# Reshaping an antibody against an ImmA/IrrE family metallo-endopeptidase

The surface this antibody covers is mostly helical, with a hydrophobic patch of methionine, phenylalanine and leucines beside a more polar stretch of serine, histidines and glutamine. It belongs to an ImmA/IrrE family metallo-endopeptidase from Arcanobacterium. All structures and binding outcomes here are computed, not measured.

Target sequence: MTVEELEQFIESHGVKIVYTPQLETCGGYSKQHQTIYMPGSYQSLPKNALSVLAHEYAHHLLGHDGPQPPTEEERADRLAAQLIISPTEYELAEKLHEGQLSAIAEELGVTTWIVKAYQRCLRVS

Starting antibody Fv: VH: EVQLVQSGAEVKKPGSSVKVSCKASGYTFINPVIHWVRQAPGQSLEWIGYINTDTGKTDYNQKFKNRATLTVDNPTNTAYMELSSLRSEDTAFYYCVNEYTQFSYWGQGTLVTVSS VL: DIQLTQSPSTLSASVGDRVTITCRASESPKKNVLVLYTWFQQKPGKAPKLLMYAASILGSGVPSRFSGSGSGTEFTLTISSLQPDDFATYYCQQMRPGLVSFGQGTKVEVK

The predicted pose of the binder on its target:
Amino acid sequence: MTVEELEQFIESHGVKIVYTPQLETCGGYSKQHQTIYMPGSYQSLPKNALSVLAHEYAHHLLGHDGPQPPTEEERADRLAAQLIISPTEYELAEKLHEGQLSAIAEELGVTTWIVKAYQRCLRVS
Amino acid sequence: EVQLVQSGAEVKKPGSSVKVSCKASGYTFINPVIHWVRQAPGQSLEWIGYINTDTGKTDYNQKFKNRATLTVDNPTNTAYMELSSLRSEDTAFYYCVNEYTQFSYWGQGTLVTVSS
Amino acid sequence: DIQLTQSPSTLSASVGDRVTITCRASESPKKNVLVLYTWFQQKPGKAPKLLMYAASILGSGVPSRFSGSGSGTEFTLTISSLQPDDFATYYCQQMRPGLVSFGQGTKVEVK
Repeated sequence: MTVEELEQFIESHGVKIVYTPQLETCGGYSKQHQTIYMPGSYQSLPKNALSVLAHEYAHHLLGHDGPQPPTEEERADRLAAQLIISPTEYELAEKLHEGQLSAIAEELGVTTWIVKAYQRCLRVS
Repeated sequence: EVQLVQSGAEVKKPGSSVKVSCKASGYTFINPVIHWVRQAPGQSLEWIGYINTDTGKTDYNQKFKNRATLTVDNPTNTAYMELSSLRSEDTAFYYCVNEYTQFSYWGQGTLVTVSS
Repeated sequence: DIQLTQSPSTLSASVGDRVTITCRASESPKKNVLVLYTWFQQKPGKAPKLLMYAASILGSGVPSRFSGSGSGTEFTLTISSLQPDDFATYYCQQMRPGLVSFGQGTKVEVK
């Protein structure tokens, strides 16, 4: 999935996306404004942009408002991983790369922390 | 609590048009996307399209693209669905739906009957 | 167009039964296409009511006896212990960019 494809999907659900130089390391989600805020530098970092966008959209889906405790942040990570990682593509990538985390992440076009979140979903289900 | 209140039932002749209203009350502009969905008696649901009430952007099911028009009047918080060139198979309940991730708010429905 | 097929189309059950309804899409999602699955409950003469969205998130005020799971082309709704209020018709929905599809419905009726 490309960043542009995910952005179009998010915007079709009435959520705005704003890239700003005011953010350096983390995204944010405002329930009041129905807006995801992204670090401006992530426009040139597609794996980071894809993973963080999915995470912030997960906050929207979970109805989160303001800062969340670690348990709810973990829930957002797992939901984000389920949104952008196909089970079929994951199985192929895991087989191809023999479980190597960084190679799987590169194959799927996401960060390693989103792959780890996906793997946690498999253990719980 | 957010409520969507739709205009009353209509009886129309084939070839005419119908315009159904959907007034949002009890909510501020939290999510601007309004969908329209219809259900013929005894049948499943069918998506017509949506309008973004902030930008005016619309998207339509290809089946309805040439006959349906979605509009909004923001001062009154009222969305409209107009369907032209009506035929008997357009007889259905027409619903407006606010897309909101924890709640999906449905209007009460508007019966449109198309008969000679 | 994507066809959603629900299984079964009609289900006879008693209060206390565990009920499972399946929704299958006619095609796998194309690579990199995000889809969302939603369930609605509808009673005669009423508008549909949101039950579940994003596969497994309960709608507000929905009892915890409802659960959902699945991904890809298959998604399930489970009622762990059927209650009198649960006799209704259930619709699945798939949302993707430019396309919203509904299943044909599953009527859950008294045995």

Antibody residues carry H: for the heavy chain or L: for the light chain, and residues without a prefix belong to the target. Numbering is sequential along each chain. Each mutant is compared with the baseline, the best design up to that point.

## H:p.Pro32Val, H:p.Gln102Tyr, L:p.Asn32Thr and L:p.Ile57Glu

Do these four replacements make the antibody stick better? No, predicted binding is far worse, and the starting design remains the baseline.

In the baseline, H:Pro32 rests on Gly14, L:Asn32 hydrogen-bonds to the Met1 backbone, and L:Ile57 lies against Leu61 and Leu62. A charged glutamate plausibly suits those leucines poorly, but the mutant has no reliable pose to confirm this.

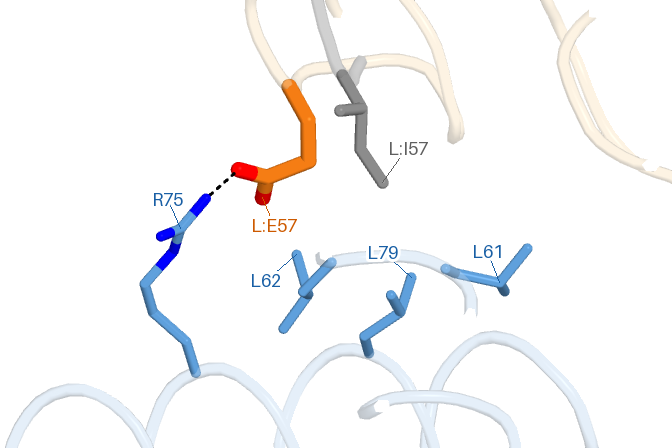
L:p.Ile57Glu near Leu61 and Leu62, with the old side chain gray, the new one orange and target residues blue. Here and below, any dashes link polar atoms that lie close in one sampled model; some don't hold up in repeat predictions, and the text doesn't count them.

## H:p.Val33Tyr and L:p.Asn32Arg

Does binding get worse or better with this pair? Far worse, by prediction, so neither is kept.

H:Val33 sits against Gly14, where the missing side chain lets the antibody approach the backbone closely. Tyrosine may be too bulky there, while arginine could disturb the L:Asn32 bond to Met1. With no dependable pose, both ideas remain guesses.

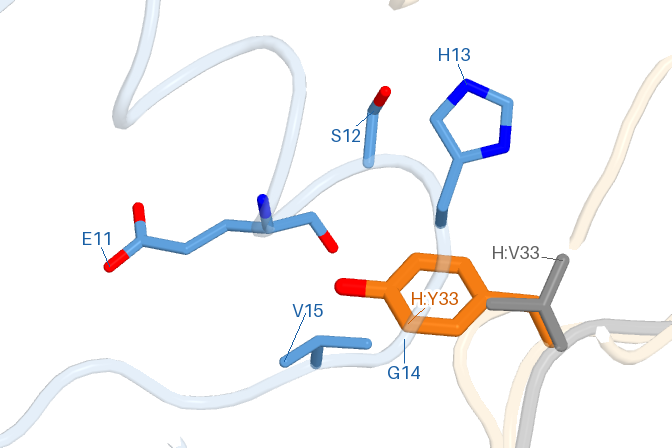
H:p.Val33Tyr laid onto the baseline pose, beside Ser12, His13 and Gly14.

## H:p.Val33Ile and L:p.Leu36Ile

Do these two isoleucines weaken the interaction? No, the modelled interaction is essentially unaffected, and the baseline stays.

H:Ile33 keeps the Gly14 contact and adds His13, while L:Ile36 meets Phe9 as leucine does. Both replacements preserve hydrophobic character and roughly preserve size, which probably explains the tolerance.

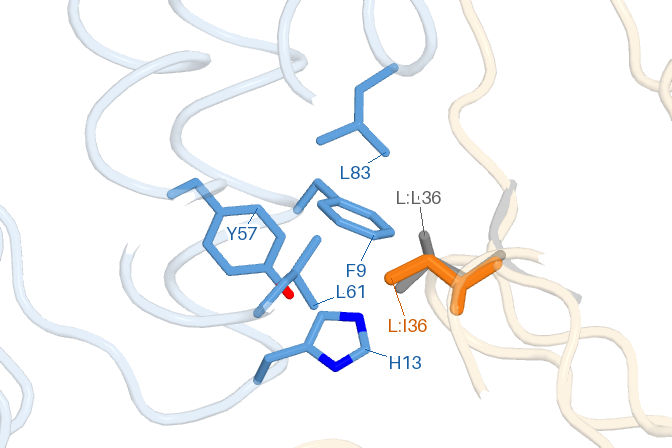
L:p.Leu36Ile with Phe9, His13 and Leu61.

## H:p.Ile30Lys, H:p.Val33Arg, H:p.Asp54Glu and H:p.Thr101Ser

Is binding impaired by this set? Yes, it is predicted to be severely impaired, and the set is dropped.

H:Ile30, H:Asp54 and H:Thr101 only graze the target in the baseline. That makes the long, charged arginine replacing H:Val33 against Gly14 a natural suspect, although no trustworthy pose emerges.

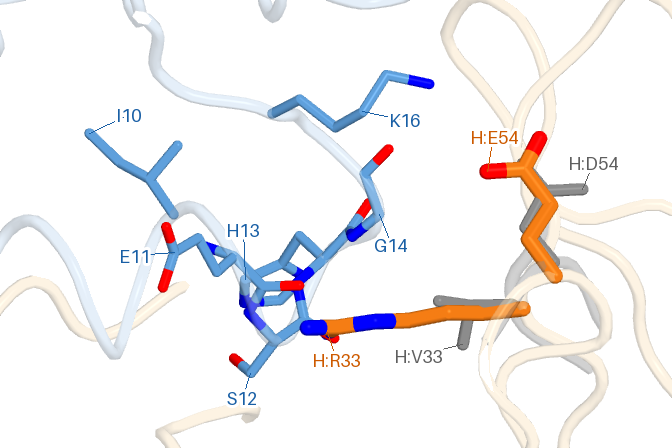
H:p.Val33Arg and H:p.Asp54Glu overlaid on the baseline pose, near His13, Gly14 and Lys16.

## H:p.Glu99Phe and L:p.Leu34Val

Does this pair help the antibody hold the target? Yes, it improves predicted binding, and both replacements enter the baseline.

The contacts do not explain the gain. H:Glu99 hydrogen-bonds to His13, whereas H:Phe99 has no lasting contact. L:Val34 keeps Met1 and Phe9 but gives up Leu83, and the hydrogen bonds from H:Asn31 to Gln34 and L:Asn32 to Met1 disappear. Removing a partly buried charge might help, as might a smaller residue on the hydrophobic patch, but the effects cannot be separated.

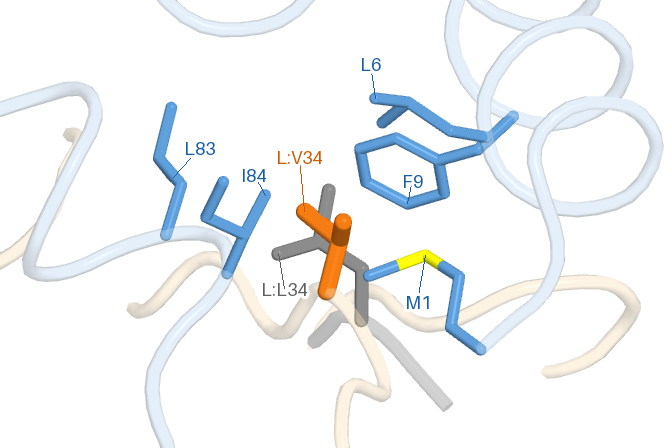
L:p.Leu34Val among Met1, Phe9 and Leu83.

## H:p.Val33Tyr, L:p.Asn32Lys, L:p.Val33Ile and L:p.Val34Leu

Is binding worse or better with these four? Much worse, the prediction says, so the baseline holds.

The antibody shifts on the target. H:Val33 touches Ser12 and His13 in this baseline, but tyrosine keeps only Ser12, and H:Pro32 leaves Gly14. L:Lys32 extends to Ile84, Ile85 and Ser86, and L:Leu34 trades Met1 for Leu83. The new contacts may reflect a displaced antibody more than a closer fit.

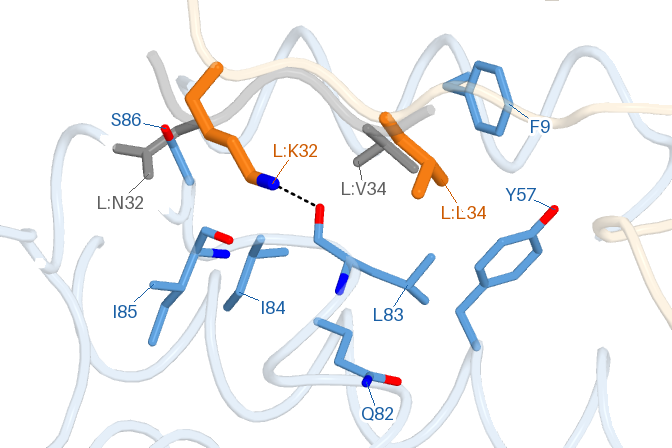
L:p.Val34Leu and L:p.Asn32Lys with Phe9, Leu83, Ile84 and Ser86.

## H:p.Thr101Phe, L:p.Val34Tyr, L:p.Ile57Val and L:p.Arg96Met

Does this combination weaken the interaction? Yes, the computed interaction weakens sharply, and nothing carries forward.

Aromatic rings replace two compact residues, H:Thr101 against His60 and L:Val34 against Met1 and Phe9, while the side chain touching Leu62 shortens. Crowding is plausible, but the mutant cannot be placed with confidence.

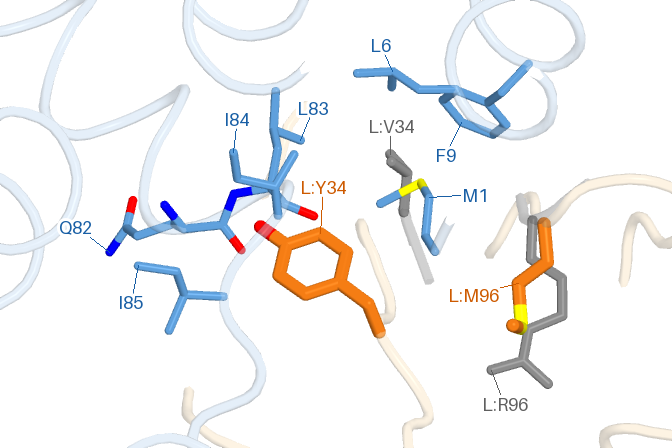
L:p.Val34Tyr and L:p.Arg96Met laid onto the baseline pose, near Met1, Phe9 and Leu83.

## H:p.Val33Ala and H:p.Tyr100Gln

Does binding suffer with this pair? Yes, it is predicted to suffer, and the baseline is unchanged.

H:Ala33 keeps Ser12 but loses His13, and H:Gln100 offers nothing in place of the tyrosine's contact with Gln34. New hydrogen bonds form from H:His35 to the Ser12 backbone and from H:Thr101 and H:Gln102 to His60, yet they apparently fail to compensate.

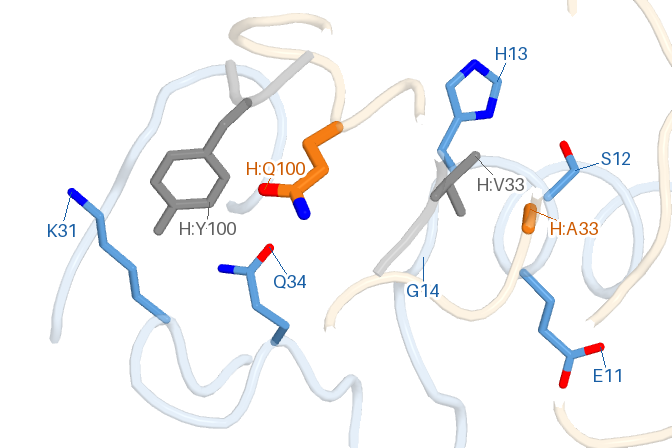
H:p.Val33Ala and H:p.Tyr100Gln with Ser12, His13 and Gln34.

## H:p.Lys57Phe, L:p.Val33Pro, L:p.Val34Phe and L:p.Pro97Asn

Do these replacements make the antibody stick better? No, they make modelled binding worse and are set aside.

L:Phe34 reaches beyond Met1 and Phe9 to Leu6, Leu83 and Ile84, and L:Asn97 still meets Phe9, though H:Tyr50 loses Ser12. Broader hydrophobic contact is evidently not enough. Adding one proline and removing another may unsettle the light-chain loops.

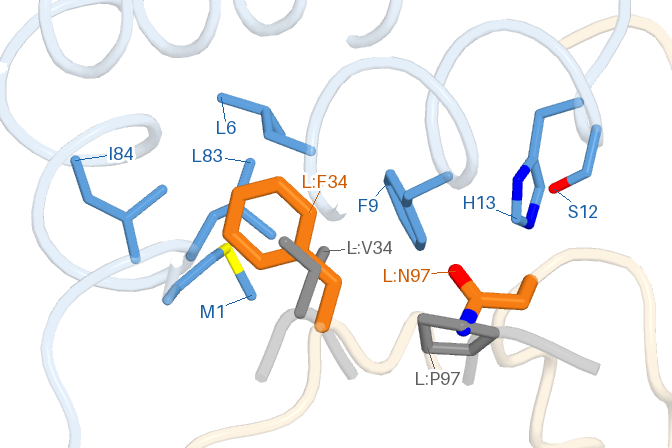
L:p.Val34Phe and L:p.Pro97Asn with Met1, Leu6, Phe9 and Leu83.

## H:p.Ile30Gln and H:p.Pro32His

Which way does binding move with these two? It is expected to get worse, so both are discarded.

Neither new side chain holds on to the target, so the proline's contact with Gly14 goes unreplaced. H:Asn31 also loses its bond to the His13 backbone. Although other contacts appear, proline's rigidity may matter for positioning this loop.

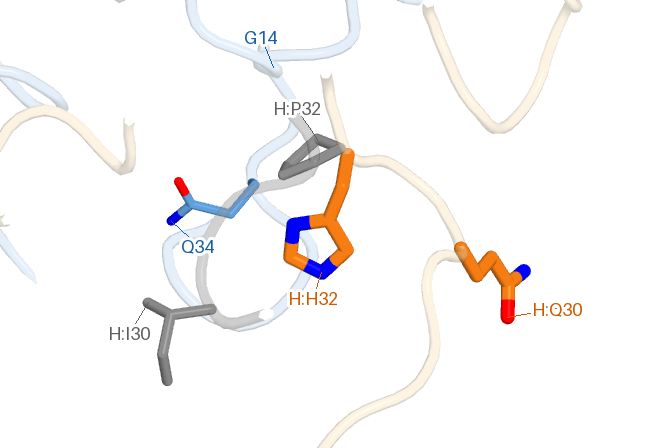
H:p.Pro32His and H:p.Ile30Gln near Gly14 and Gln34.

## H:p.Tyr50Phe, H:p.Asn52Val, L:p.Val34Ile and L:p.Tyr53Glu

Does this set weaken the interaction? Yes, the predicted loss is large, and the baseline stands.

L:Tyr53 both leans on Leu61 and hydrogen-bonds to its backbone. Glutamate lacks the ring and the hydroxyl, and brings charge to a hydrophobic spot. It is the likeliest culprit, but without a credible pose the other replacements cannot be cleared.

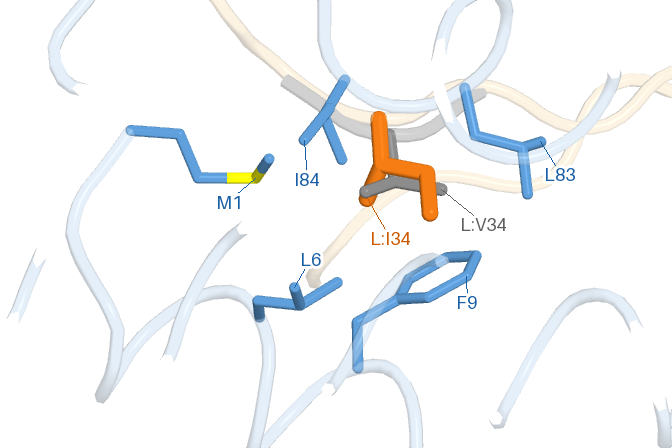
L:p.Val34Ile beside Met1, Phe9 and Leu83.

## H:p.Pro32Ile and L:p.Arg96Ser

Is binding impaired by this pair? Yes, computed binding is badly impaired, and neither is retained.

L:Arg96 only brushes Phe9, whereas H:Pro32 rests on Gly14. The mutant yields no reliable pose, but the result fits the idea that this proline shapes its loop.

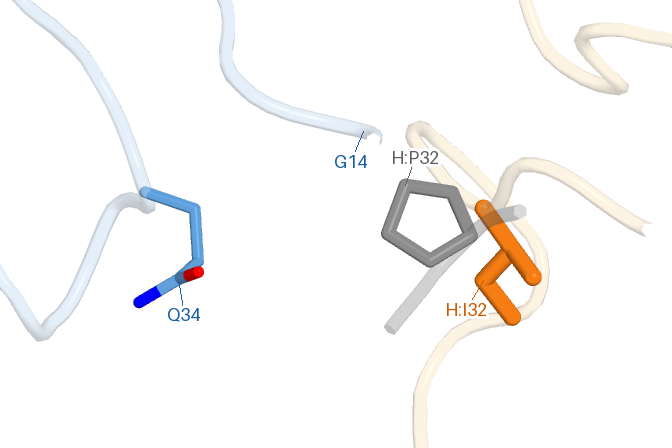
H:p.Pro32Ile near Gly14 and Gln34.

## H:p.Val33Ala, H:p.Tyr100Asn, H:p.Thr101Pro and L:p.Met95Ser

Do these four give the antibody a better grip? Yes, predicted binding improves, and all four join the baseline.

Where tyrosine simply lies against Gln34, H:Asn100 hydrogen-bonds to both Gln34 and His60. L:Ser95 turns methionine's glancing contact into a hydrogen bond with His13. H:Pro101 touches His60 less than threonine does but may steady the loop, as H:Gln102 now bonds to Gln34 and the His60 backbone.

H:Ala33 keeps Ser12, and H:His35 bonds to that residue's backbone, while H:Asn31 loses its His13 bond and L:Ile57 leaves Leu62. The same alanine fares worse alongside H:p.Tyr100Gln, so the gain probably depends on its new companions.

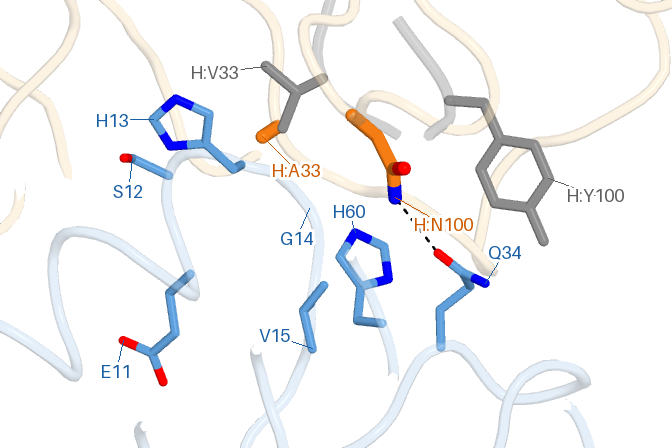
H:p.Val33Ala and H:p.Tyr100Asn with Ser12, Gln34 and His60.

## H:p.Phe29Trp and H:p.His35Leu

Does binding get worse or better with this pair? Worse, by prediction, so the baseline stays.

Neither H:Phe29 nor its replacement engages the target steadily. The H:Leu35 side chain cannot reproduce histidine's hydrogen bond to the Ser12 backbone, a likely cost. H:Ala33 also loses Ser12, and H:Gln102 and H:Phe103 let go of Gln34.

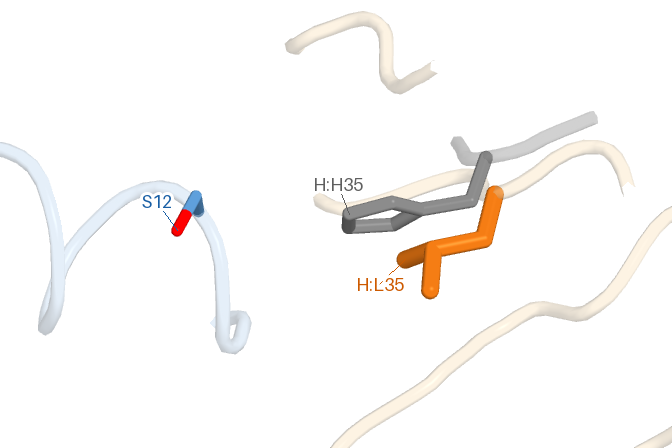
H:p.His35Leu beside Ser12.

## H:p.Ala33Tyr, H:p.Asn100Tyr, H:p.Phe103Arg and L:p.Asn32Arg

Do these replacements weaken the interaction? Yes, the modelled interaction is far weaker, and all are dropped.

L:Arg32 keeps the backbone bond to Met1 and adds Ile84, Glu89 and Leu108, while H:Tyr33 adds Glu11. However, the H:Asn100 bonds to Gln34 and His60 vanish, and Gln34 also loses H:Gln102 and H:Phe103. Dismantling that cluster seems to outweigh the additions.

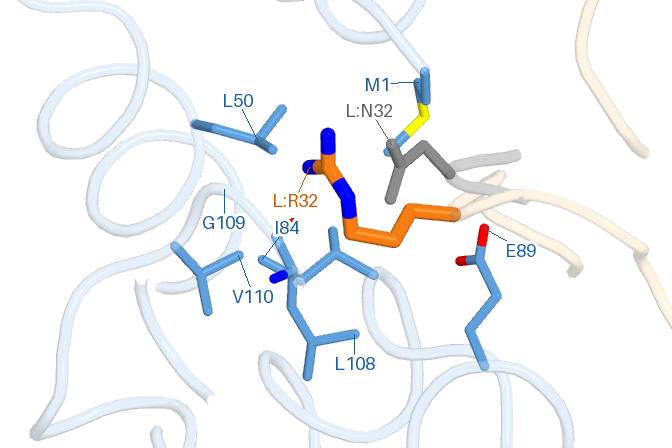
L:p.Asn32Arg with Met1, Ile84, Glu89 and Leu108.

## H:p.Ala33Val, H:p.Pro101Arg, L:p.Asn32Leu and L:p.Tyr53Gly

Is binding impaired by this combination? Yes, it is predicted to be, and the baseline is kept.

H:Val33 still meets Ser12. H:Arg101 engages His60, Leu61 and Gly63 but brings its positive charge near Lys31. L:Gly53 abandons Leu61, L:Leu32 loses the Met1 backbone bond, and the salt bridge between H:Asp54 and Lys16 breaks. Both repulsion and lost contacts could contribute.

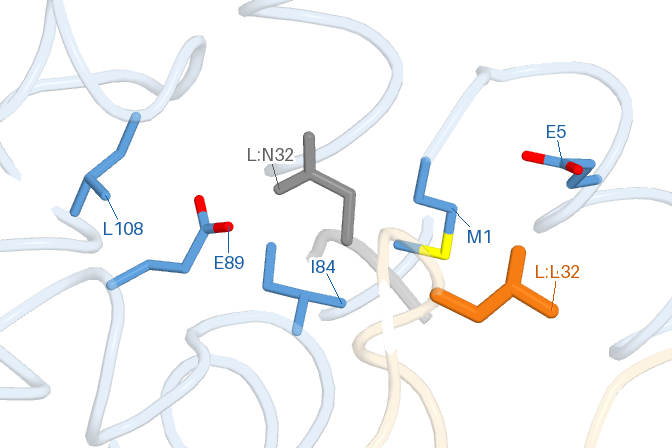
L:p.Asn32Leu near Met1, Ile84 and Glu89.

## H:p.Phe99Leu, H:p.Pro101Val, L:p.Arg96Tyr and L:p.Pro97Lys

Does this set make the antibody stick better? No, it makes computed binding worse and is not adopted.

H:Leu99 and L:Tyr96 remain marginal contacts, and H:Val101 sits more firmly on His60 and Leu61. L:Lys97, however, loses the proline's contacts with Glu5 and Phe9. That loss, or looser loops without the two prolines, may explain the decline.

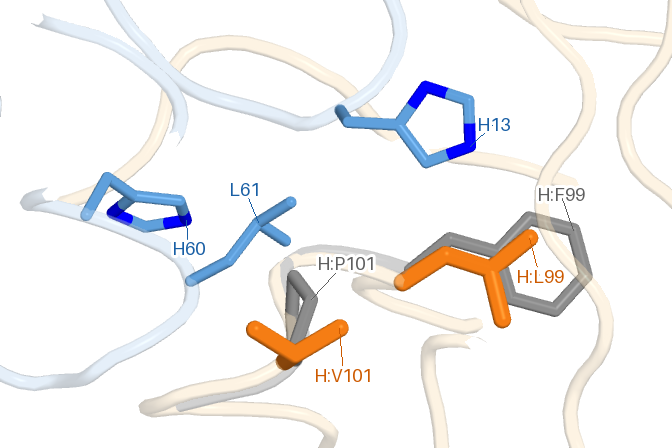
H:p.Pro101Val and H:p.Phe99Leu with His13, His60 and Leu61.

## The resulting design

The best design overall carries H:p.Val33Ala, H:p.Glu99Phe, H:p.Tyr100Asn, H:p.Thr101Pro, L:p.Leu34Val and L:p.Met95Ser. It is predicted to bind far better than the start, with moderate confidence in the modelled interface.

Final sequence: VH: EVQLVQSGAEVKKPGSSVKVSCKASGYTFINPAIHWVRQAPGQSLEWIGYINTDTGKTDYNQKFKNRATLTVDNPTNTAYMELSSLRSEDTAFYYCVNFNPQFSYWGQGTLVTVSS VL: DIQLTQSPSTLSASVGDRVTITCRASESPKKNVVVLYTWFQQKPGKAPKLLMYAASILGSGVPSRFSGSGSGTEFTLTISSLQPDDFATYYCQQSRPGLVSFGQGTKVEVK

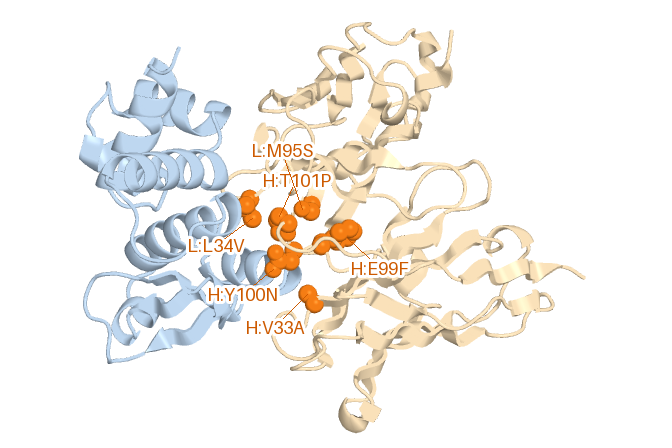
The final complex, with the target pale blue, the antibody pale orange and side chains that differ from the start as orange spheres.

## What this target wants from a binder

Every mutant combines replacements, so preferences at single positions are inferences. On the polar stretch, the predictions favor well-placed hydrogen-bonding side chains: H:Asn100 and H:Gln102 for Gln34 and His60, H:His35 for the Ser12 backbone, and L:Ser95 for His13. H:Phe103 adds a ring against Gln34, and H:Asp54 supplies a negative charge for Lys16.

On the hydrophobic patch, they favor compact nonpolar residues around Phe9, namely L:Val34, L:Leu36 and L:Pro97, with L:Tyr53 and L:Ile57 covering Leu61. They also favor keeping H:Pro32 and L:Asn32, since every mutant replacing either fares worse.

The predictions argue against tyrosine or arginine in place of H:Ala33, anything larger in place of L:Val34, and glutamate beside Leu61. Above all, they disfavor gaining contacts through bulky side chains at the expense of the hydrogen bonds around Gln34 and His60.